The starting design is a nanobody of 115 residues, modelled with its three binding loops (CDR1, CDR2 and CDR3) against a helix and nearby strands of a bacterial DUF4242 domain-containing protein. Every structure and binding effect described here is computed, and none is measured.

Target sequence: MNLYAILRRDGFADGPTLEAAAARSTEVGNSMPDDVRWIRSYVLGEGSGALGTVCIYEASSEEAIRRHAEAADLPVSEIIPIQDTVVVRPDPA

Starting nanobody: QLQLVESGGGLVQAGGSMRLSCAASRNVHAPFDGWHRQAPGKQRELVAKIFIRFADYADSVKGRFTISRDNTKNTVYLQMNSLKVEDTAVYYCAAFALSDSQWYWGQGTQVTVSS

The predicted pose of the binder on its target:
């Protein structure tokens, strides 16, 4: 599987909405473990007051990411293949 | 395996304050944390939960209890103020580890509020 960045801009109205989405994402991801694996996410504060995310997934293809998003009812703004990773410091706690 | 260890319980006078701690044994992705309590003869109930930075509380503790997280210590706290006798219970911390898709529970810590 290869690494992908998934942008979900303005995708979640509030914290409870994002919490429900995380639960759906986990359930669907567990049903297709050979196609997607959730690695991490960054939660974005959007200018509108809504929340967005940058999700980092391992996936078998972009199509697998779109199948997962459709099944889990997740917004997708953009899917970008990650070519390489540079870690200068671990994420802050 | 994630292990959770509660501390900070004990005896406190009504109107007093107490802080519970829940330390995780390892660094895992656990954006879902919570505190539950079980009073004698009652069912276990959710007291407070935190998802990332979004906290929610049982009506009976709103304005008196505060849940918080210190990610540098892998520790979740429950600050309990204006304690009442009805807050007497065993308090359990819980965390959902996304990487394991499992809930983990602490052993519980007794909180006793005396009048």
């Amino acid at each position: 599987m290869n690494l992908y960045a998934i942008l979900r801009r303005d995708g979640f109205a509030d914290g409870p909405t994002l919490e429900a989405a995380a639960a759906r994402s986990t359930e669907v991801g567990n049903s297709m473990p050979d196609d997607v694996r959730w690695i991490r996410s960054y939660v974005l504060g959007e200018g509108s007051g809504a929340l967005g995310t940058v999700c980092i997934y391992e996936a078998s293809s972009e199509e697998a990411i779109r199948r997962h998003a459709e099944a889990a009812d997740l917004p997708v703004s953009e899917i970008i293949p990650i070519q390489d990773t540079v870690v200068v410091r671990p994420d802050p706690a | 395996q994630l292990q959770l260890v509660e501390s900070g319980g004990g005896l406190v006078q009504a109107g007093g304050s107490m802080r519970l701690s829940c330390a995780a044994s390892r660094n895992v992705h656990a954006p879902f944390d919570g505190w539950h309590r079980q009073a004698p003869g009652k069912q276990r109930e959710l007291v407070a939960k935190i998802f990332i930075r979004f906290a929610d509380y049982a009506d009976s503790v709103k304005g008196r209890f505060t849940i918080s997280r210190d990610n540098t210590k892998n520790t979740v706290y429950l600050q309990m103020n204006s304690l009442k006798v009805e807050d007497t219970a065993v308090y359990y911390c819980a965390a959902f580890a996304l990487s394991d898709s499992q809930w983990y529970w602490g052993q519980g810590t007794q909180v006793t509020v005396s009048s």

Residues are numbered sequentially along each chain, without an antibody numbering scheme. In the binder's CDR2, Phe51 rests on Leu18, Glu19 and Ala22 of the target helix, Lys49 forms a salt bridge with target Glu19, and Phe54 covers target Gly15 and Leu51. Phe32 of CDR1 also meets target Glu19 and Ala22. In CDR3, Leu98 lies against target Trp38, and Ser101 hydrogen-bonds to target Asn30. Framework residues Asn71 and Thr72 touch the target's last residue, Ala93.

Each trial makes substitutions in the template, meaning the best binder so far.

Trial 1. What does Phe51Tyr/Ile52Pro do in CDR2?

Result: The variant is predicted to bind far worse. In the template, Phe51 sits on the target helix, while Ile52 only grazes target Leu18 and Val43. The variant has no reliable placement, so its contacts are unknown. Burying a new hydroxyl could be costly, and proline could distort the loop.

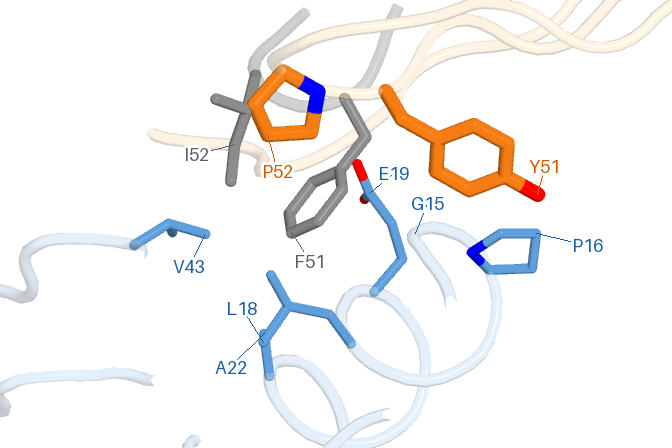
Phe51Tyr/Ile52Pro, with old side chains in gray, new ones in orange and target residues, including Leu18, Glu19 and Ala22, in blue. The close-ups each come from a single predicted structure, whose polar contacts are dashed; the description keeps to bonds found in a majority of the models.

Trial 2. How does the binder fare with Lys49Asn/Phe51Val?

Result: This pair is computed to be highly unfavorable, and no dependable pose emerges. Asparagine lacks the charge that pairs Lys49 with target Glu19, and valine offers the helix much less surface than a phenyl ring. Either loss could explain the drop.

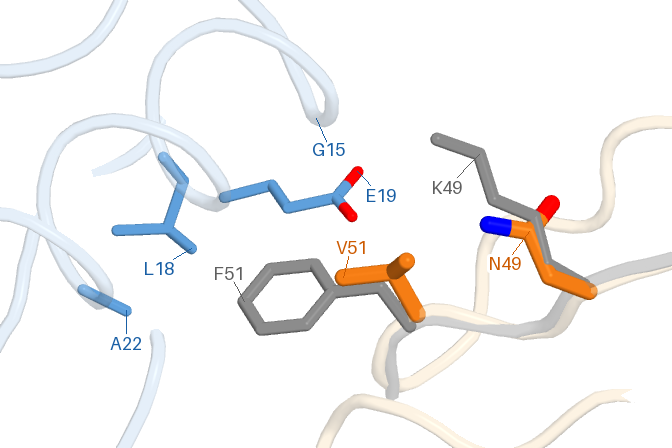
Lys49Asn/Phe51Val laid onto the template's pose, beside target Leu18, Glu19 and Ala22.

Trial 3. What follows from His29Gly/Leu98Val, in CDR1 and CDR3?

Result: The change is predicted to be about neutral, and the template is retained. Binder position 29 has no lasting contact as histidine or glycine. Valine at 98 leans on target Trp38 as leucine does, which suggests that a smaller hydrophobic side chain can serve there.

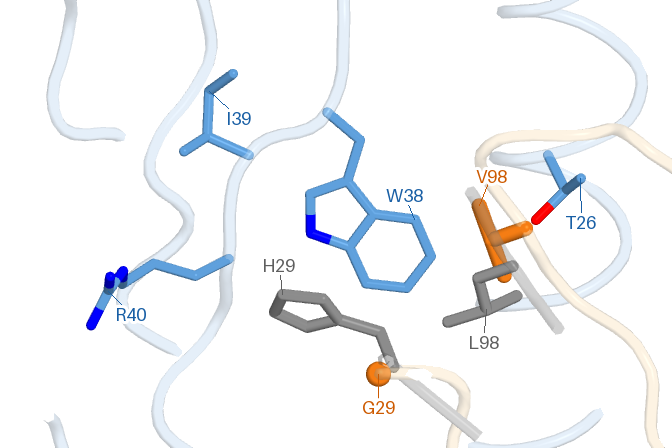
His29Gly/Leu98Val with target Thr26, Trp38, Ile39 and Arg40.

Trial 4. What happens when Phe32Tyr/Phe54Tyr adds a hydroxyl to two interface rings?

Result: Predicted binding is worse. The template's rings lie on largely nonpolar surfaces, including target Ala22 for Phe32 and target Gly15 and Leu51 for Phe54. Hydroxyls may find no good partner there, although the variant's position is too uncertain to show this.

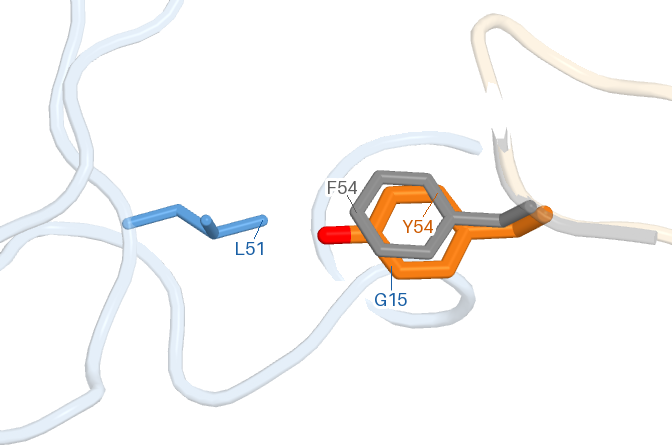
Phe54Tyr beside target Gly15 and Leu51.

Trial 5. How does Phe51Ile/Phe54Asn compare with the template?

Result: It is far inferior by the score. Both CDR2 rings that cover the target around Gly15, Leu18 and Leu51 are gone, and the binder finds no convincing fit. A branched isoleucine and a small polar asparagine probably cannot supply the same broad, flat surface.

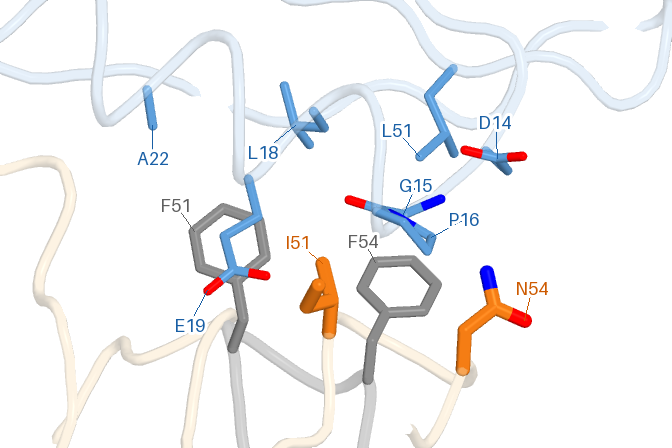
Phe51Ile/Phe54Asn near target Gly15, Leu18, Glu19, Ala22 and Leu51.

Trial 6. What is the effect of Phe51His/Ile52Leu/Leu98Gln?

Result: The trio is predicted to be strongly deleterious. Polar side chains replace the hydrophobic ones that meet target Leu18 and Trp38, while the change at binder position 52 is conservative. The cost of stripping water from polar groups is a plausible cause, but the new contacts cannot be established.

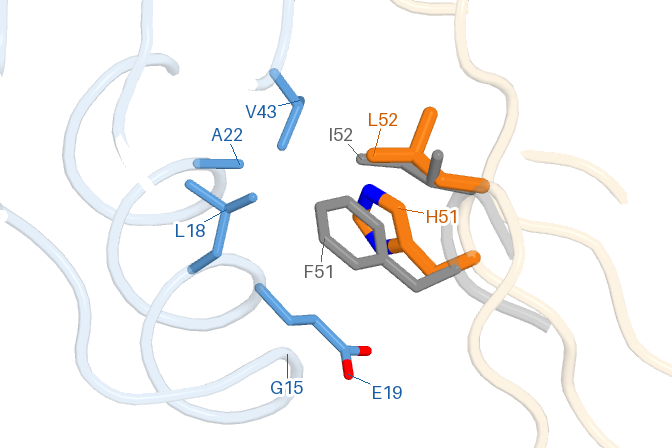
Phe51His and Ile52Leu overlaid on the template's pose, with target Leu18, Glu19, Ala22 and Val43.

Trial 7. Where does Phe32Tyr/Phe54Leu/Leu98Met, a change in each loop, leave the design?

Result: It is predicted to bind far worse, with no settled pose. The contacts with target Ala22, Leu51 and Trp38 all receive a different side chain at once, so the loss cannot be assigned to one substitution. Keeping binder Phe51 is evidently not enough on its own.

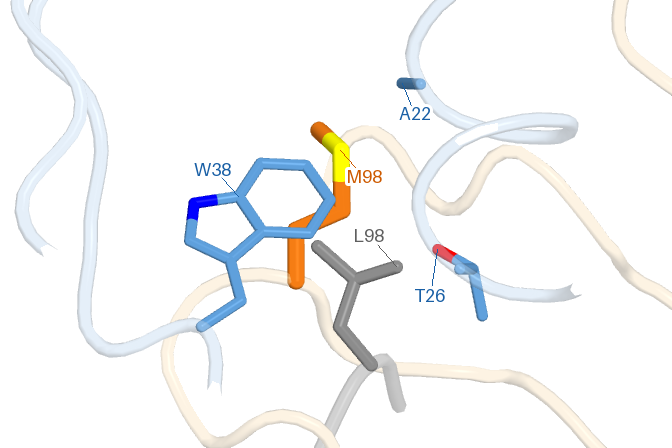
Leu98Met with target Ala22, Thr26 and Trp38.

Trial 8. What comes of His29Leu/Lys49Glu/Phe51Trp?

Result: The computed effect is very unfavorable. Glutamate at binder position 49 puts a negative charge where lysine pairs with target Glu19, and tryptophan may be too bulky for the place of Phe51. Repulsion and crowding are only inferences, since the variant cannot be placed reliably.

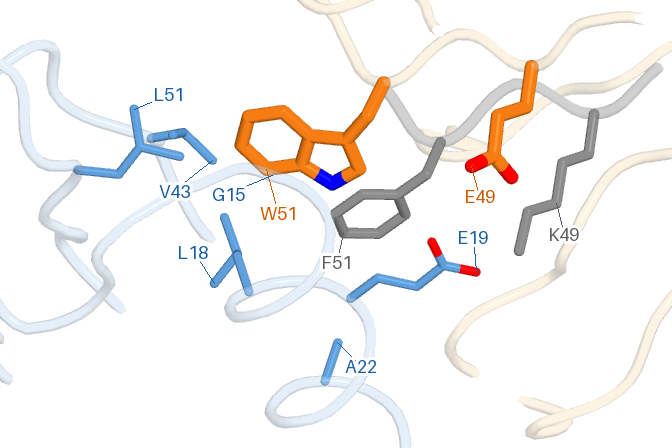
Lys49Glu and Phe51Trp near target Leu18, Glu19 and Ala22.

Trial 9. How does the interface respond to Phe32Lys/Phe51Tyr/Leu98Phe?

Result: By the score, this variant is far inferior. A flexible, charged lysine replaces a ring on the target helix, position 51 again gains a hydroxyl, and a larger side chain replaces the partner of target Trp38. The modelled complex is too uncertain to separate these effects.

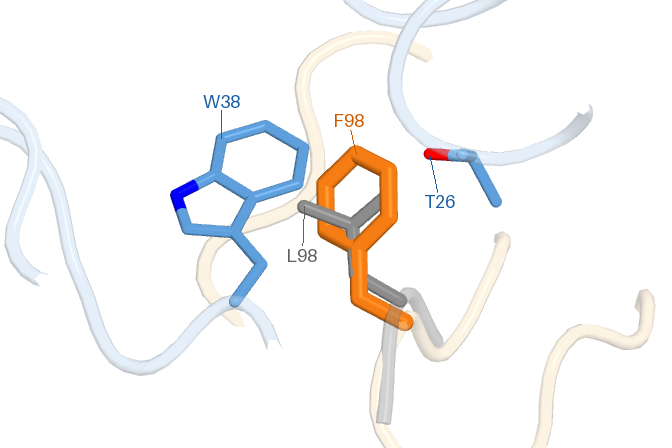
Leu98Phe superimposed on the template's pose, next to target Thr26 and Trp38.

Trial 10. What does His29Gly/Phe51Ile do?

Result: Binding is predicted to be far worse, and the pose is again unresolved. His29Gly is part of the neutral pair in trial 3, so suspicion falls mainly on Phe51Ile. The patch formed by target Leu18, Glu19 and Ala22 seems to need the shape of phenylalanine as well as its hydrophobicity.

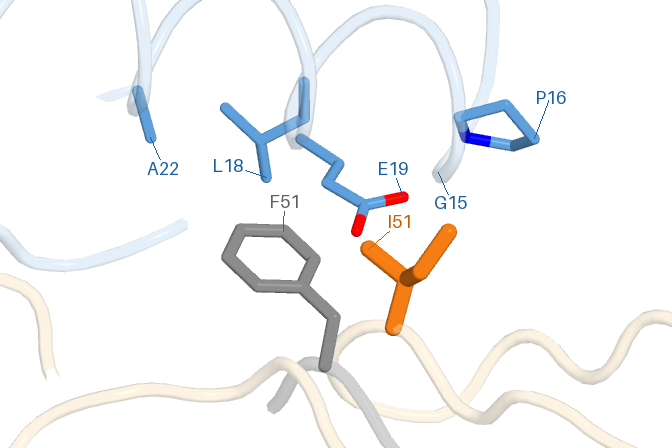
Phe51Ile among target Gly15, Pro16, Leu18, Glu19 and Ala22.

Trial 11. How does the binder fare with His29Asn/Phe96Ser/Ser99Asp?

Result: It is predicted to bind better and becomes the template. None of the three original residues holds a steady contact, and among their replacements only Asp99 brushes the target, at Asn30. The gains appear at binder Leu98, which now lies against target Ala22 and forms a backbone hydrogen bond to target Thr26. Together, the substitutions may let CDR3 settle closer to the helix.

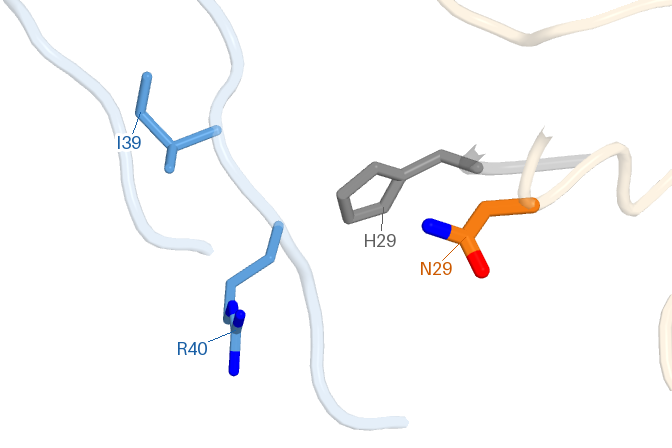
His29Asn with target Ile39 and Arg40.

Trial 12. What happens when this template receives Phe51Pro/Ile52Leu/Phe54His?

Result: The set is predicted to be severely deleterious and yields no trustworthy pose. Proline removes the ring that sits on the target helix and constrains the backbone, while histidine brings polarity to the position facing target Gly15 and Leu51. The added CDR3 contacts apparently cannot compensate.

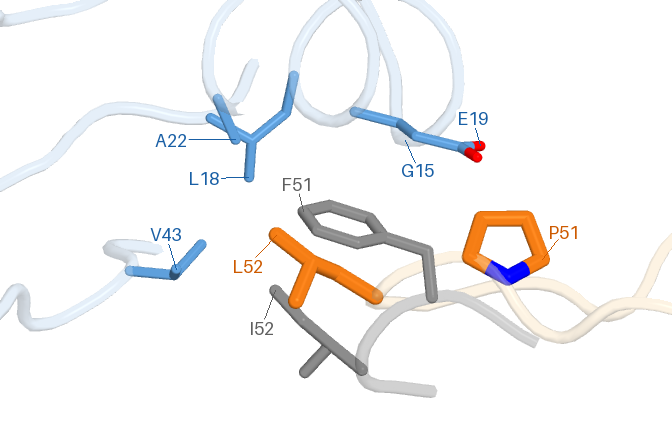
Phe51Pro and Ile52Leu laid onto the template's pose, near target Leu18, Glu19, Ala22 and Val43.

Trial 13. What is the effect of Pro31Leu/Ser96Tyr?

Result: The pair is computed to be favorable and is carried forward. Where Ser96 has no steady contact, tyrosine rests on target Thr26 and hydrogen-bonds to target Glu27, a role that suits a ring with a polar tip. Binder Leu98 also gains packing against Thr26, the backbone of Asp99 bonds to target Asn30, and Ser101 bonds to the backbone of target Thr26. Position 31 has no lasting contact before or after, though removing its proline could contribute by relaxing CDR1.

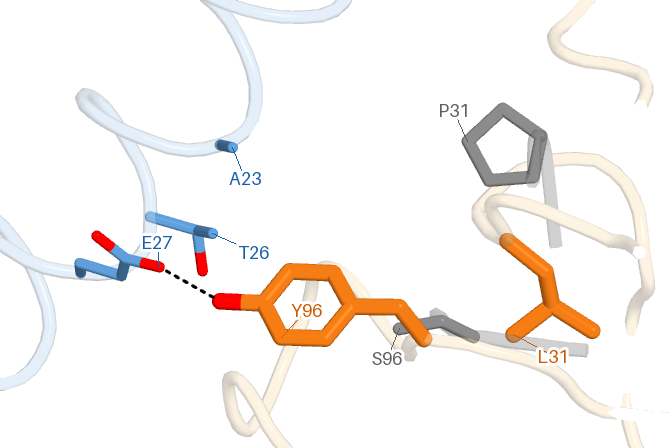
Pro31Leu/Ser96Tyr with target Ala23, Thr26 and Glu27.

Trial 14. How does Tyr96Asp/Leu98Ile, both in CDR3, compare?

Result: The variant is far inferior by the score. Asp96 loses the tyrosine's contacts with target Thr26 and Glu27, perhaps because it is short and shares the glutamate's charge. Ile98 still touches target Thr26 and Trp38 but leaves Ala22, and its backbone hydrogen bond moves from Thr26 to Asn30. The bonds from binder Asp99 to Asn30 and from binder Ser101 to Thr26 also disappear.

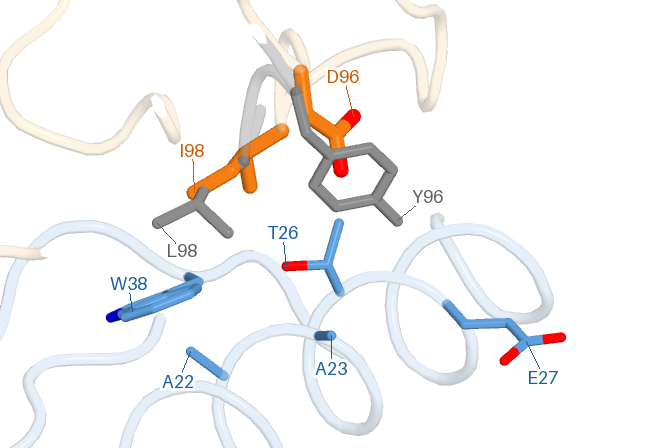
Tyr96Asp/Leu98Ile with target Ala22, Thr26, Glu27 and Trp38.

Trial 15. What comes of Ile52Leu/Leu98Met?

Result: This pair is predicted to be beneficial and enters the template. Leu52 grazes target Leu18 and Val43 just as isoleucine does. Met98 keeps the contact with target Trp38, gives up packing on Ala22 and Thr26, and shifts its backbone hydrogen bond from Thr26 to Asn30. Binder Asp99 and Ser101 lose the same bonds as in trial 14, so those bonds appear dispensable. Flexible methionine may fit the tryptophan ring well, but the contacts alone do not explain the gain.

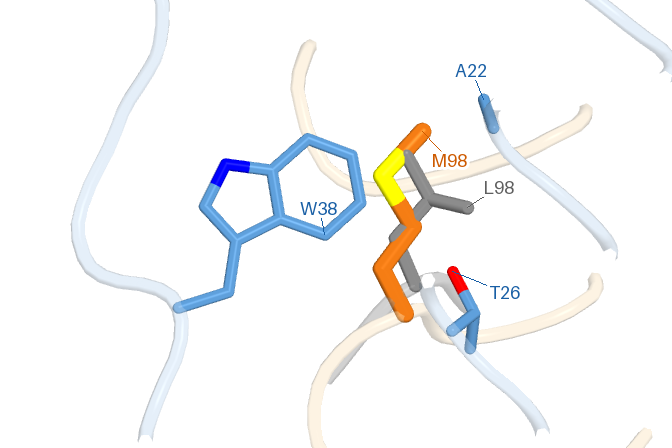
Leu98Met beside target Ala22, Thr26 and Trp38.

Trial 16. Where does Tyr96Arg/Asp99Leu leave the design?

Result: It is predicted to bind far worse. Arginine could in principle pair with target Glu27, yet it holds no steady contact, and the tyrosine's hydrogen bond is lost. Leu99 only skims target Thr26, Asn30 and Trp38, where aspartate skims Asn30. Binder Phe32 also lifts off target Ala22 and Ala23, and Met98 loses its backbone bond to target Asn30, suggesting a disturbance that spreads beyond CDR3.

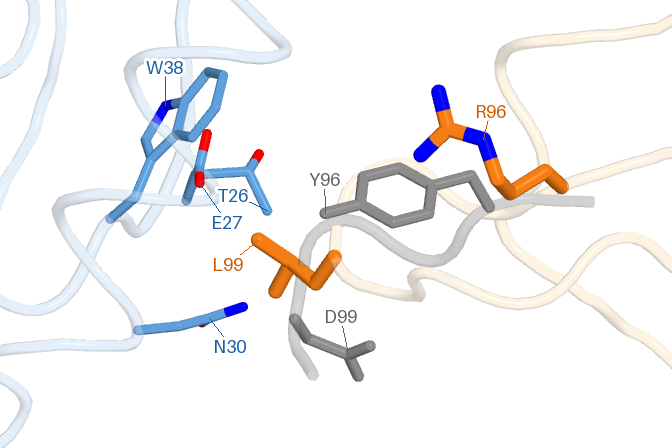
Tyr96Arg/Asp99Leu with target Thr26, Glu27, Asn30 and Trp38.

Trial 17. What does Ala30Ile/Asp56Ser do in CDR1 and CDR2?

Result: The pair is computed to be strongly unfavorable, so the template stands. Neither position has a stable target contact before or after, and the only contact lost is between binder Asn71 and target Ala93. That hardly explains so large a drop, although an effect on loop shape is possible.

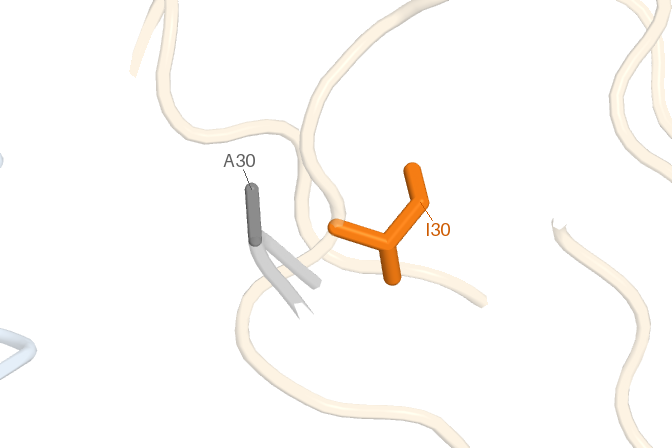
Ala30Ile, with no target residue near enough to be drawn.

The best design overall comes from trial 15 and carries His29Asn/Pro31Leu/Ile52Leu/Phe96Tyr/Leu98Met/Ser99Asp relative to the start. It is predicted to bind far better than the starting nanobody, and its interface is modelled with confidence.

Final nanobody: QLQLVESGGGLVQAGGSMRLSCAASRNVNALFDGWHRQAPGKQRELVAKIFLRFADYADSVKGRFTISRDNTKNTVYLQMNSLKVEDTAVYYCAAYAMDDSQWYWGQGTQVTVSS

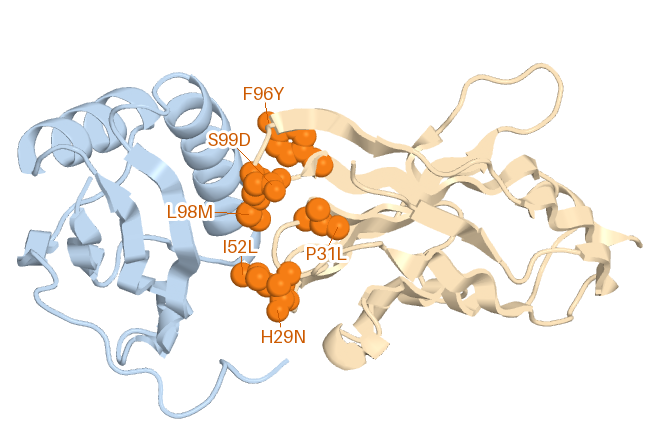
The final complex, with the target in pale blue, the binder in pale orange and side chains that differ from the start as orange spheres.

For this target, the predictions favor a binder that covers the early part of the helix with phenylalanines: Phe51 on target Leu18, Glu19 and Ala22, Phe54 on target Gly15 and nearby Leu51, and Phe32 on target Ala22 and Ala23. Beside them, they favor keeping the positive charge of binder Lys49 opposite target Glu19. The case is strongest for Phe51, since every variant with tyrosine, tryptophan, histidine, valine, isoleucine or proline there is predicted to bind far worse, although each also carries other substitutions.

CDR3 offers more room for change. The favored combination has tyrosine at binder position 96 reaching target Glu27, a hydrophobic residue such as methionine at 98 against target Trp38, and hydrogen bonds to target Asn30 from Ser101 and the backbone of residue 98. The predictions argue against variants that replace the three phenylalanines, remove or reverse the charge at 49, or put a charged residue in place of Tyr96. They also counsel care with loop residues that make no steady contact, because changes there accompany both a gain and, at binder Ala30 and Asp56, a large loss.